# Fitting an Antibody to a Surface of Helices and Loops

How does an antibody grip a surface where lysine and arginine lie beside methionine, isoleucine and tyrosine? Nonpolar groups gain from leaving water, while charged groups pay for it unless they find a partner. That was the problem posed by our target, a bacterial protein containing a methylated-DNA-[protein]-cysteine S-methyltransferase DNA binding domain.

The target sequence: MSKKQEVLEYLQTIPKGKVTTYKNIAKIFGIHPRAVAMYMKHNKFPDKYPCYKVVAHNGNLSGYNTEKGVSEKIERLRNDGIEVSDGKIDEKYII

The starting antibody Fv: VH: QVQLVQSGAEVKKPGASVKVSCKASGYTFTDAYMNWVRQAPGQGLEWMGDIDTEDGDTQYDKKFQGRVTMTRDTSISTAYMELSRLRSDDTAVYYCARYPLFKFYNYDTAVWGQGTTVTVSS VL: DIQMTQSPSFLSASVGDRVTITCRASQGIESLLAWYQQKPEKAPKRLIYATSNLESGVPSRFSGSGSGTEFTLTISSLQPEDFATYYCQQGFSPTQTFGQGTKLEIK

Computed backbone of the complex, before any changes:
Amino acid sequence: MSKKQEVLEYLQTIPKGKVTTYKNIAKIFGIHPRAVAMYMKHNKFPDKYPCYKVVAHNGNLSGYNTEKGVSEKIERLRNDGIEVSDGKIDEKYII
Amino acid sequence: QVQLVQSGAEVKKPGASVKVSCKASGYTFTDAYMNWVRQAPGQGLEWMGDIDTEDGDTQYDKKFQGRVTMTRDTSISTAYMELSRLRSDDTAVYYCARYPLFKFYNYDTAVWGQGTTVTVSS
Amino acid sequence: DIQMTQSPSFLSASVGDRVTITCRASQGIESLLAWYQQKPEKAPKRLIYATSNLESGVPSRFSGSGSGTEFTLTISSLQPEDFATYYCQQGFSPTQTFGQGTKLEIK
């Protein structure tokens, strides 16, 4: 199983109402945070593999791989019960 | 236009330190890692390390660990690389290079500085 | 650390030739491999990222392929301006090592 597939499947383990960070995933899998970002960018199945749940370690939203971009990321986060204020989420949501 | 402008050439003696600056413009400085890459005369590219310009977190190649320090000043959009205890085989051109963080629709040409020649000789 | 080994180190070819440069990683790097072109006294220029994605403005005669540990850069019809040194770089691990380079001379 590829590292990309392992990372994508890891996203499915993130509880409702929680997010993780590029740096946390990078540490878990022993890769560079930019490698994680590339896996998120090339995620062809964002409904199956919830890449909207990956944020910068300070809670800033980075980008999103759908056509609507970061606005869709915010929408999906809010639908998951996560408050988003000024393009940022509180650390209480970050695992 | 995205641009990285580096400080001028340096001549140093063995045992000294050098600090190279890299001023960024044309993008949000904290949105991308800044990389440092060097090239000795007639040799290949050598990755030295990078810095997350947002929080200052660094990663160094083991070869330079203990001699290199990478920093940034977000108020002037400038990254720095300092190499200490210089020796003659540190003679090289030193480049900064920006690799943007992943962002939608922003697939991000890597952009390189013009290079800074550091000569270490007695 | 992941070692990147390019072959050949030197290549001499004629205008119009098909040229292939290979890069091998000491361990799997998935598809996280970039190719750079560097001309004398110039900074490197990225041609390809993530194995096969061409940078904007790069001629279509350049292509990349591979996965895991074996990667290739192909120039389908060599042009005089393609005289340069080519480097691969892996972006998989925390340290992002380059290959040693392939110098391409045009005959």

Antibody residues carry H: for the heavy chain or L: for the light chain, numbered sequentially along each, and target residues have no prefix. All structures and binding effects here were computed, and none was measured. Each step was compared with the best design up to that point, the parent sequence.

## 1. H:Tyr105 to Leu

We begin in CDR-H3, where H:Tyr105 only grazed Thr66. Changing it to Leu was computed to be neutral, so the parent sequence stayed. Leucine made no lasting contact, and the ring had apparently contributed little here.

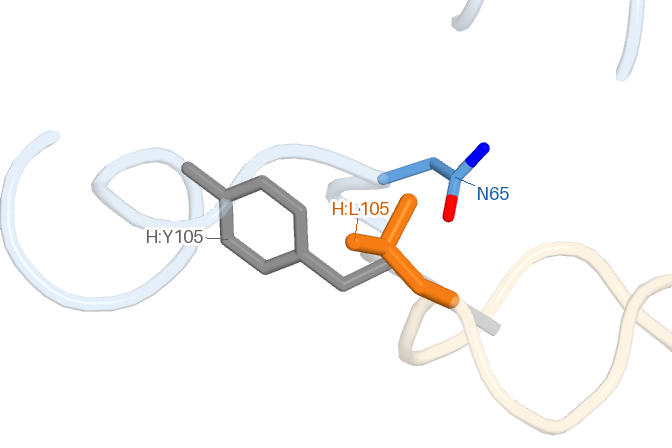
H:Tyr105 to Leu near Asn65, with the old binder overlaid on the new pose, the old side chain gray, the new one orange and target residues blue. Throughout, dashed lines are the polar contacts of just the one model drawn; the description keeps to bonds found in a majority of the models.

## 2. L:Phe92 to Leu

In CDR-L3, L:Phe92 lay against Lys3 and Ile31 and shared a backbone hydrogen bond with His32. Leucine here was predicted to improve binding and was carried forward.

It kept Ile31 and the backbone bond but left Lys3, while elsewhere H:Glu54 lost its hydrogen bond to Asn58. A smaller nonpolar side chain may have fitted more comfortably, though the contacts alone did not explain the gain.

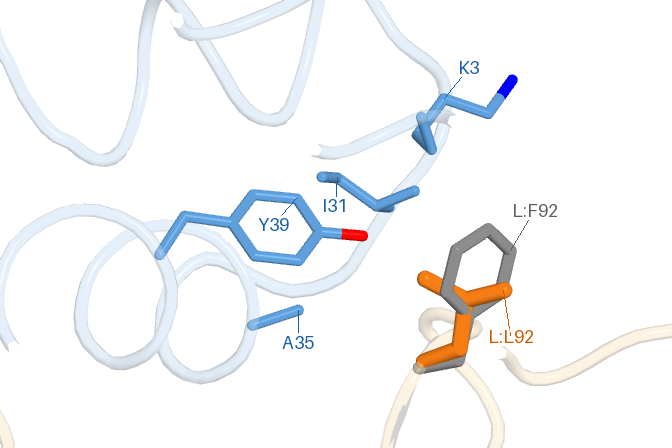
L:Phe92 to Leu, with Lys3, Ile31, Ala35 and Tyr39.

## 3. H:Tyr99 to Glu

H:Tyr99, in CDR-H3, rested against Arg34. The change to Glu left predicted binding about the same and was set aside.

Glutamate did form a salt bridge with Arg34, and several other contacts rearranged. The cost of stripping water from two charges may have cancelled their attraction.

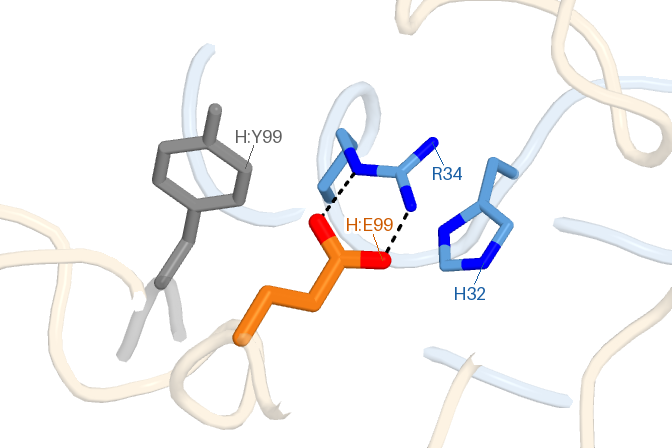
H:Tyr99 to Glu, with His32 and Arg34.

## 4. H:Leu101 to Lys

Two residues along, H:Leu101 brushed Arg34 and Ala37. Its change to Lys was computed to be favorable and entered the parent sequence.

Lysine touched the same pair just as lightly, so the contacts offered no explanation. Perhaps a position so loosely engaged suited a side chain more at home in water.

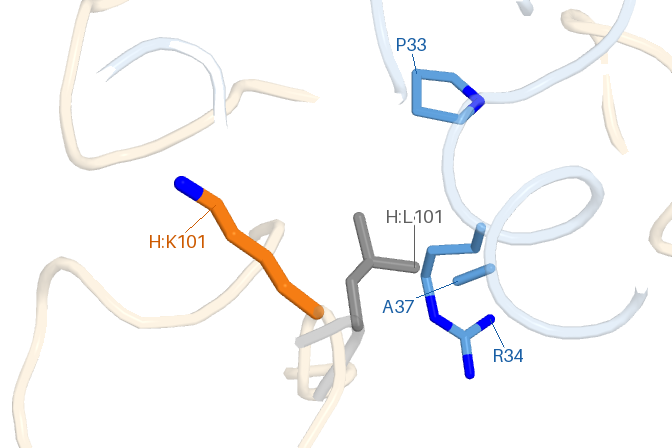
H:Leu101 to Lys, beside Pro33, Arg34 and Ala37.

## 5. H:Phe104 to Leu

Still in CDR-H3, H:Phe104 leaned on Gly63 and was changed to Leu. The prediction showed no real difference, and phenylalanine remained. Leucine found no stable partner, suggesting that the Gly63 contact was worth little.

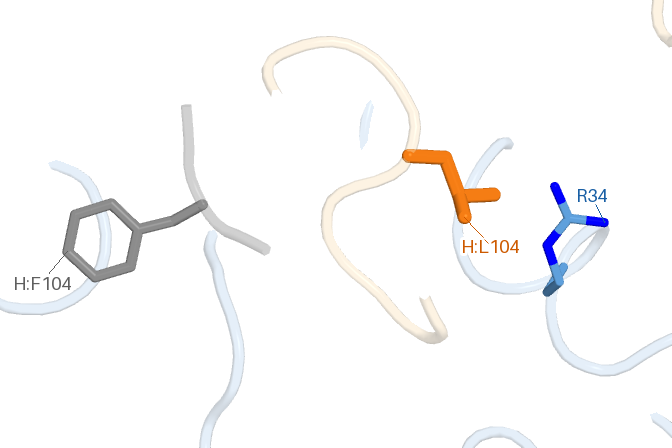
H:Phe104 to Leu, with Arg34 drawn and the old binder overlaid on the new pose.

## 6. H:Asp55 to Asn and L:Glu30 to Tyr

Here H:Asp55 became Asn and L:Glu30 became Tyr. The aspartate, in CDR-H2, had formed a salt bridge with Lys23. The glutamate, in CDR-L1, had hydrogen-bonded to the backbone of Lys3 and Lys4, and to Tyr39, against which it also packed. Together the changes were predicted to impair binding severely, and both were dropped.

The variant could not be placed reliably on the target, so its contacts were unknown. Removing two acids from beside a basic surface was a plausible cause, but their effects could not be separated.

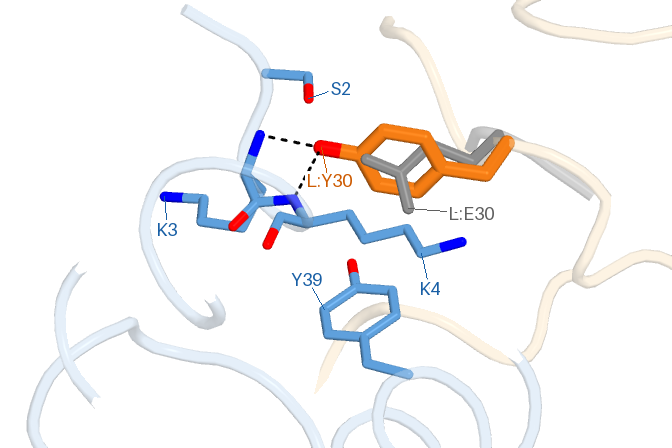
L:Glu30 to Tyr, with Ser2, Lys3, Lys4 and Tyr39.

## 7. L:Glu30 to Asp

Next, L:Glu30 alone, with its bonds to Tyr39 and the backbone of Lys3 and Lys4, became Asp. This was predicted to improve binding, giving a new parent sequence.

Aspartate held on to Tyr39 and the Lys4 backbone but released Lys3, and H:Phe102 lost contact with Ser62. Backbone NH groups near the start of a helix often welcome a carboxylate, and the shorter acid may have supplied one while giving up less flexibility.

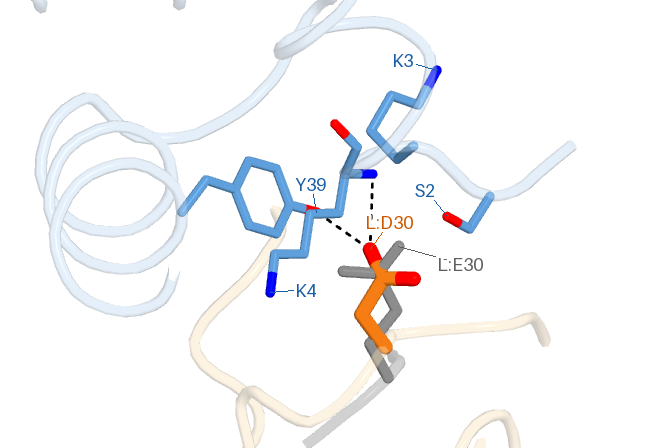
L:Glu30 to Asp, with Ser2, Lys3, Lys4 and Tyr39.

## 8. L:Gln96 to Tyr

L:Gln96, in CDR-L3, sat against His32. With Tyr in its place, computed binding hardly moved, and the change was not kept. Tyrosine preserved that packing and added a hydrogen bond to Arg34, which may simply have replaced a bond to water.

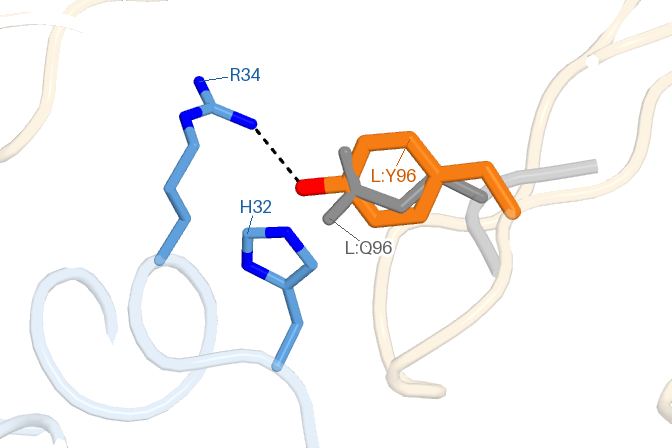
L:Gln96 to Tyr, beside His32 and Arg34.

## 9. H:Asp50 to Pro and H:Asp55 to Phe

In CDR-H2, H:Asp50, hydrogen-bonded to His32, became Pro, while H:Asp55, paired with Lys23, became Phe. The combination was computed to be strongly unfavorable and was discarded.

Proline scarcely reached His32, and phenylalanine lay against His57 and Asn58 instead of Lys23. The new packing apparently could not repay the lost polar bonds, and proline may also have strained the backbone.

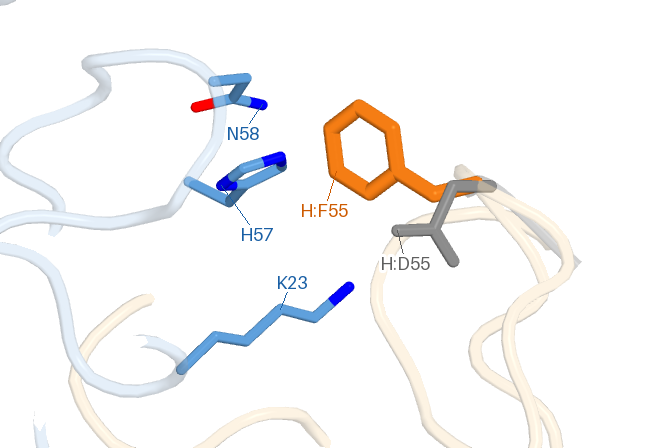
H:Asp55 to Phe, with Lys23, His57 and Asn58.

## 10. H:Tyr99 to Arg and L:Asp30 to Ser

This step changed H:Tyr99, which rested on Arg34, to Arg, and L:Asp30, which held Tyr39 and the Lys4 backbone, to Ser. The pair was predicted to impair binding greatly, so the parent sequence stood.

No trustworthy model of the complex emerged. Repulsion between arginines, loss of the light-chain carboxylate, or both could have been responsible.

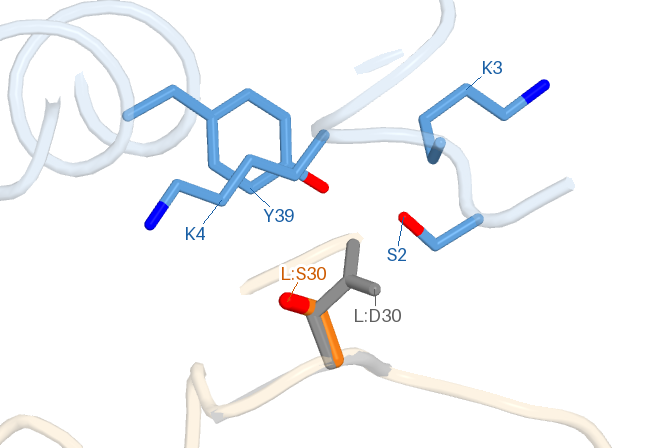
L:Asp30 to Ser near Ser2, Lys3, Lys4 and Tyr39, with the variant overlaid on the earlier design's pose.

## 11. L:Gly91 to Ile

L:Gly91, in CDR-L3, made only glancing contact with His32 and Ala35. Changing it to Ile was computed to be neutral, and glycine stayed. Even the larger residue merely skimmed those two and Arg34, suggesting spare room without a snug pocket.

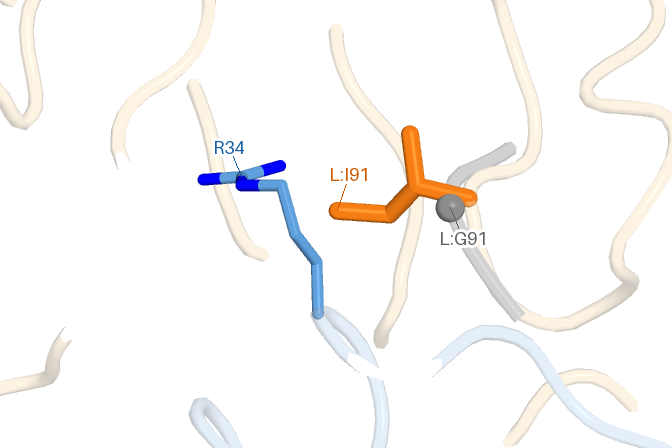
L:Gly91 to Ile, near Arg34.

## 12. H:Phe104 to Leu

H:Phe104 was again changed to Leu, now in a parent sequence whose model set the ring against Met40, Lys41, Cys51, Gly63, Tyr64 and Asn65. Predicted binding was essentially unchanged, and phenylalanine was retained.

Leucine held none of those contacts, so they did not account for the outcome. The ring's partners varied between models, which hinted that its placement was uncertain.

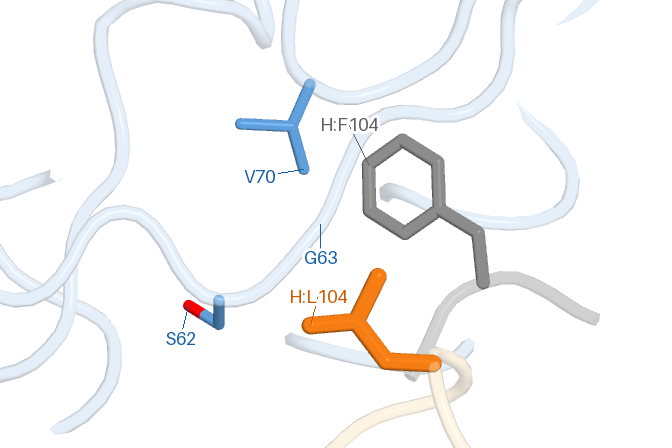
H:Phe104 to Leu near Ser62, Gly63 and Val70, with the old binder overlaid on the new pose.

## 13. L:Asp30 to Met

L:Asp30, hydrogen-bonded to Tyr39 and the Lys4 backbone, was changed to Met. This single change was computed to be highly unfavorable and went no further.

Methionine lay against Ser2 and made neither bond, although H:Phe102 regained Ser62. This was the cleanest evidence that the site favored a carboxylate, whose hydrogen bonds a largely nonpolar side chain could not reproduce.

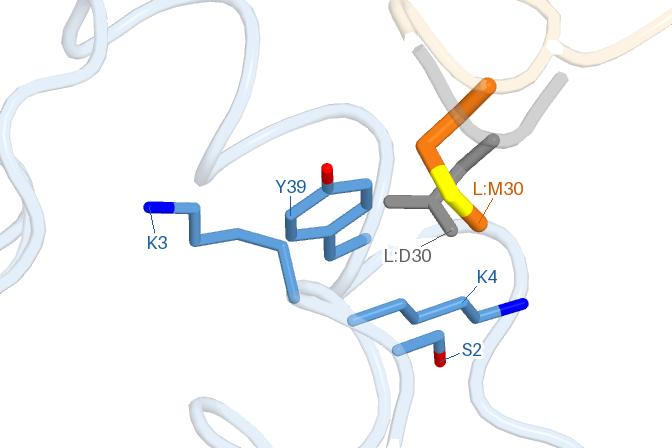
L:Asp30 to Met, with Ser2, Lys3, Lys4 and Tyr39.

## 14. H:Lys103 to Pro and L:Gly91 to Met

H:Lys103, in CDR-H3, had no settled contact and became Pro, while L:Gly91, lightly touching His32 and Ala35, became Met. Together they were predicted to improve binding, and both were carried forward.

Proline nestled against Ala37 and Met38, its backbone hydrogen-bonded to Lys41, and H:Phe102 picked up Ser62. Methionine only brushed Ala35. Proline may have steadied the loop against the helix, and shedding a positive charge may have helped, but neither change was tested alone.

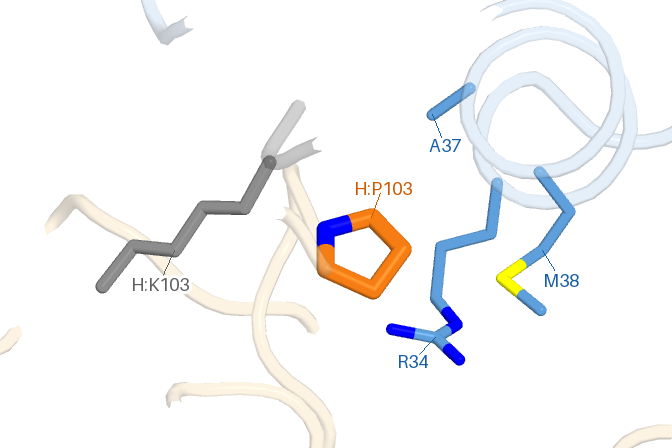
H:Lys103 to Pro, with Arg34, Ala37 and Met38.

## 15. H:Asp57 to Tyr

Back in CDR-H2, H:Asp57 formed a salt bridge with Lys23. Its change to Tyr made no appreciable difference to computed binding and was not adopted. Tyrosine hardly met Lys23, but H:Asp52 and H:Asp55 probably sufficed to satisfy that charge.

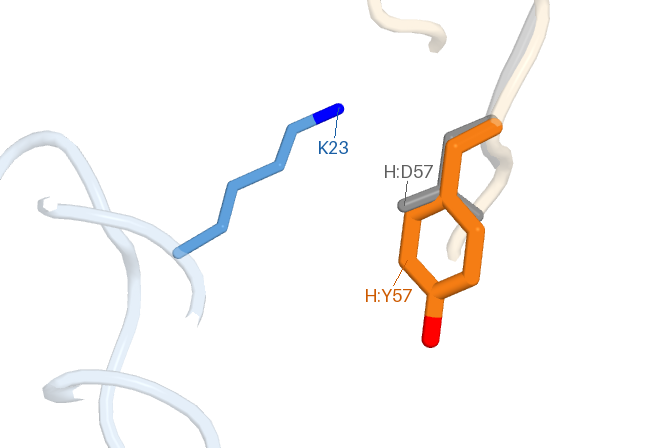
H:Asp57 to Tyr, beside Lys23.

## 16. L:Asp30 to Phe and L:Tyr49 to Lys

L:Asp30, the partner of Tyr39 and the Lys4 backbone, became Phe, and the framework residue L:Tyr49, which grazed Met38, became Lys. The result was computed to be unfavorable, and neither change survived.

Phenylalanine packed against Lys4 and Tyr39 without the hydrogen bonds, and lysine found no steady partner. H:Phe104 lost Met40 and L:Leu32 lost Tyr39, though L:Arg46 no longer sat near the like charge of Arg34. The missing carboxylate was a likely contributor, with the framework change's share unknown.

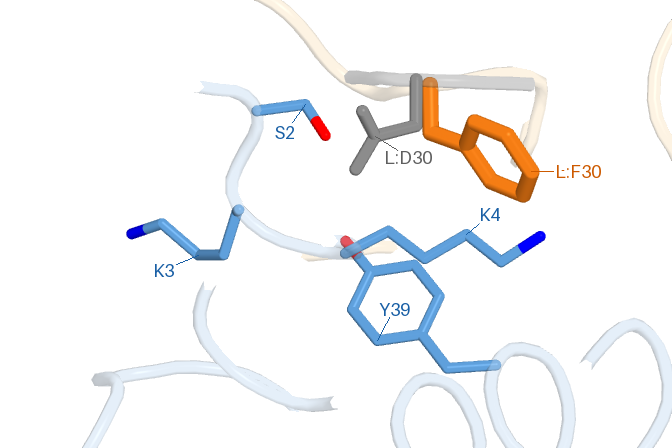
L:Asp30 to Phe, with Ser2, Lys3, Lys4 and Tyr39.

## 17. H:Pro103 to Asp and L:Leu92 to Lys

H:Pro103, which contacted Ala37, Met38 and Lys41, became Asp. Alongside it, L:Leu92, which touched Ile31 and bonded to the His32 backbone, became Lys. These changes were predicted to impair binding and were left behind.

Aspartate packed against Lys41 and bonded to its backbone but abandoned Ala37 and Met38. Lysine kept leucine's contacts and added Lys3. Elsewhere, H:Phe104 lost Met40 and L:Asp30 lost its bond to Lys4. Reduced nonpolar packing or the meeting of two lysines could each have contributed.

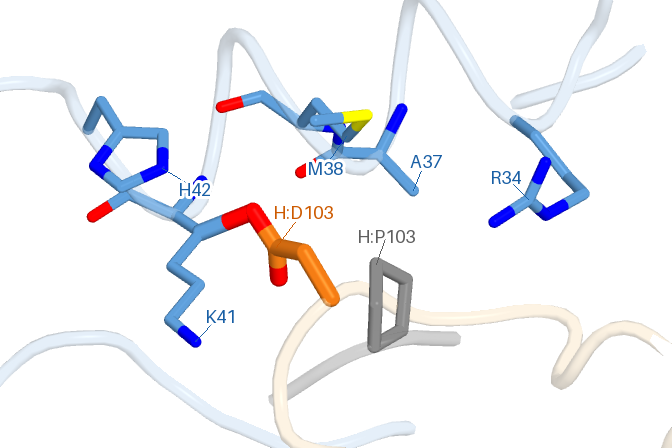
H:Pro103 to Asp, with Arg34, Ala37, Met38, Lys41 and His42.

## 18. H:Glu54 to Thr

H:Glu54, in CDR-H2, packed against Asn58 and hydrogen-bonded to it in this parent sequence. The change to Thr was computed to be neutral, so glutamate stayed. Threonine only skimmed Asn58, and H:Lys101 came near the like charge of Lys23. The Asn58 bond seemed dispensable, as step 2 had also suggested.

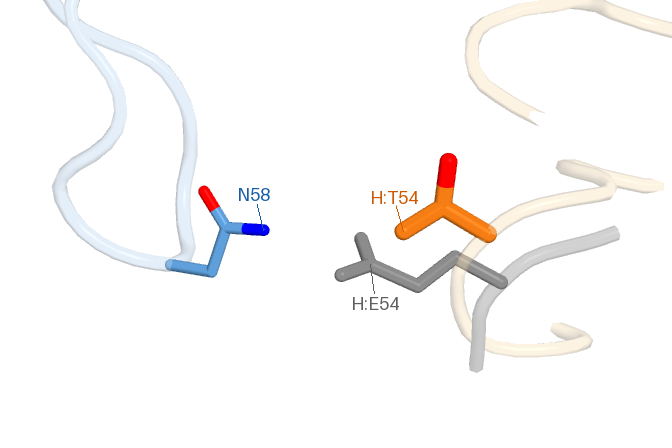
H:Glu54 to Thr, beside Asn58.

## What the target asked of a binder

The best design came from step 14: VH: QVQLVQSGAEVKKPGASVKVSCKASGYTFTDAYMNWVRQAPGQGLEWMGDIDTEDGDTQYDKKFQGRVTMTRDTSISTAYMELSRLRSDDTAVYYCARYPKFPFYNYDTAVWGQGTTVTVSS VL: DIQMTQSPSFLSASVGDRVTITCRASQGIDSLLAWYQQKPEKAPKRLIYATSNLESGVPSRFSGSGSGTEFTLTISSLQPEDFATYYCQQMLSPTQTFGQGTKLEIK

It carried L:Phe92 to Leu, H:Leu101 to Lys, L:Glu30 to Asp, H:Lys103 to Pro and L:Gly91 to Met. Together these were predicted to improve binding greatly over the start, and the interface was modelled with confidence.

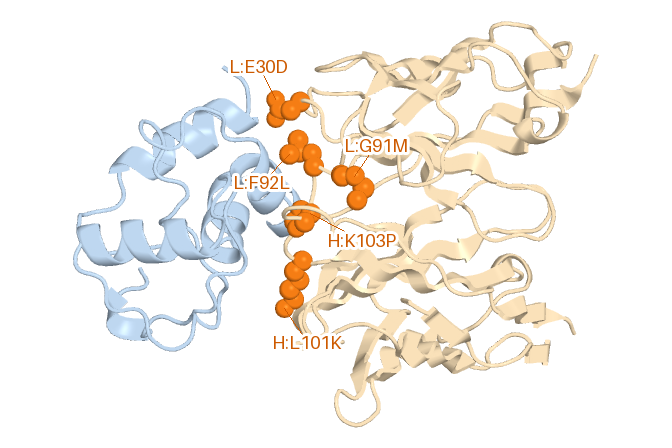
The final complex, with the target pale blue, the binder pale orange and side chains that differ from the start as orange spheres.

The predictions most clearly favored a short acid, L:Asp30, facing Tyr39 and the Lys4 backbone. They also favored keeping H:Asp50 at His32 and H:Asp55 at Lys23, although those were only changed in combinations. For the nonpolar patches, they preferred L:Leu92 against Ile31, and H:Pro103 over Ala37 and Met38 when accompanied by L:Met91. At a loosely engaged position, H:Lys101 was preferred to leucine.

Extra polar bonds to Arg34 brought no predicted gain, and H:Glu54, H:Asp57, H:Phe104 and H:Tyr105 each tolerated the replacement tried. What the predictions argued against was removing the light-chain acid, replacing H:Asp50 and H:Asp55 together, or putting charges in place of both H:Pro103 and L:Leu92. Overall, they favored well-placed carboxylates around compact nonpolar contacts.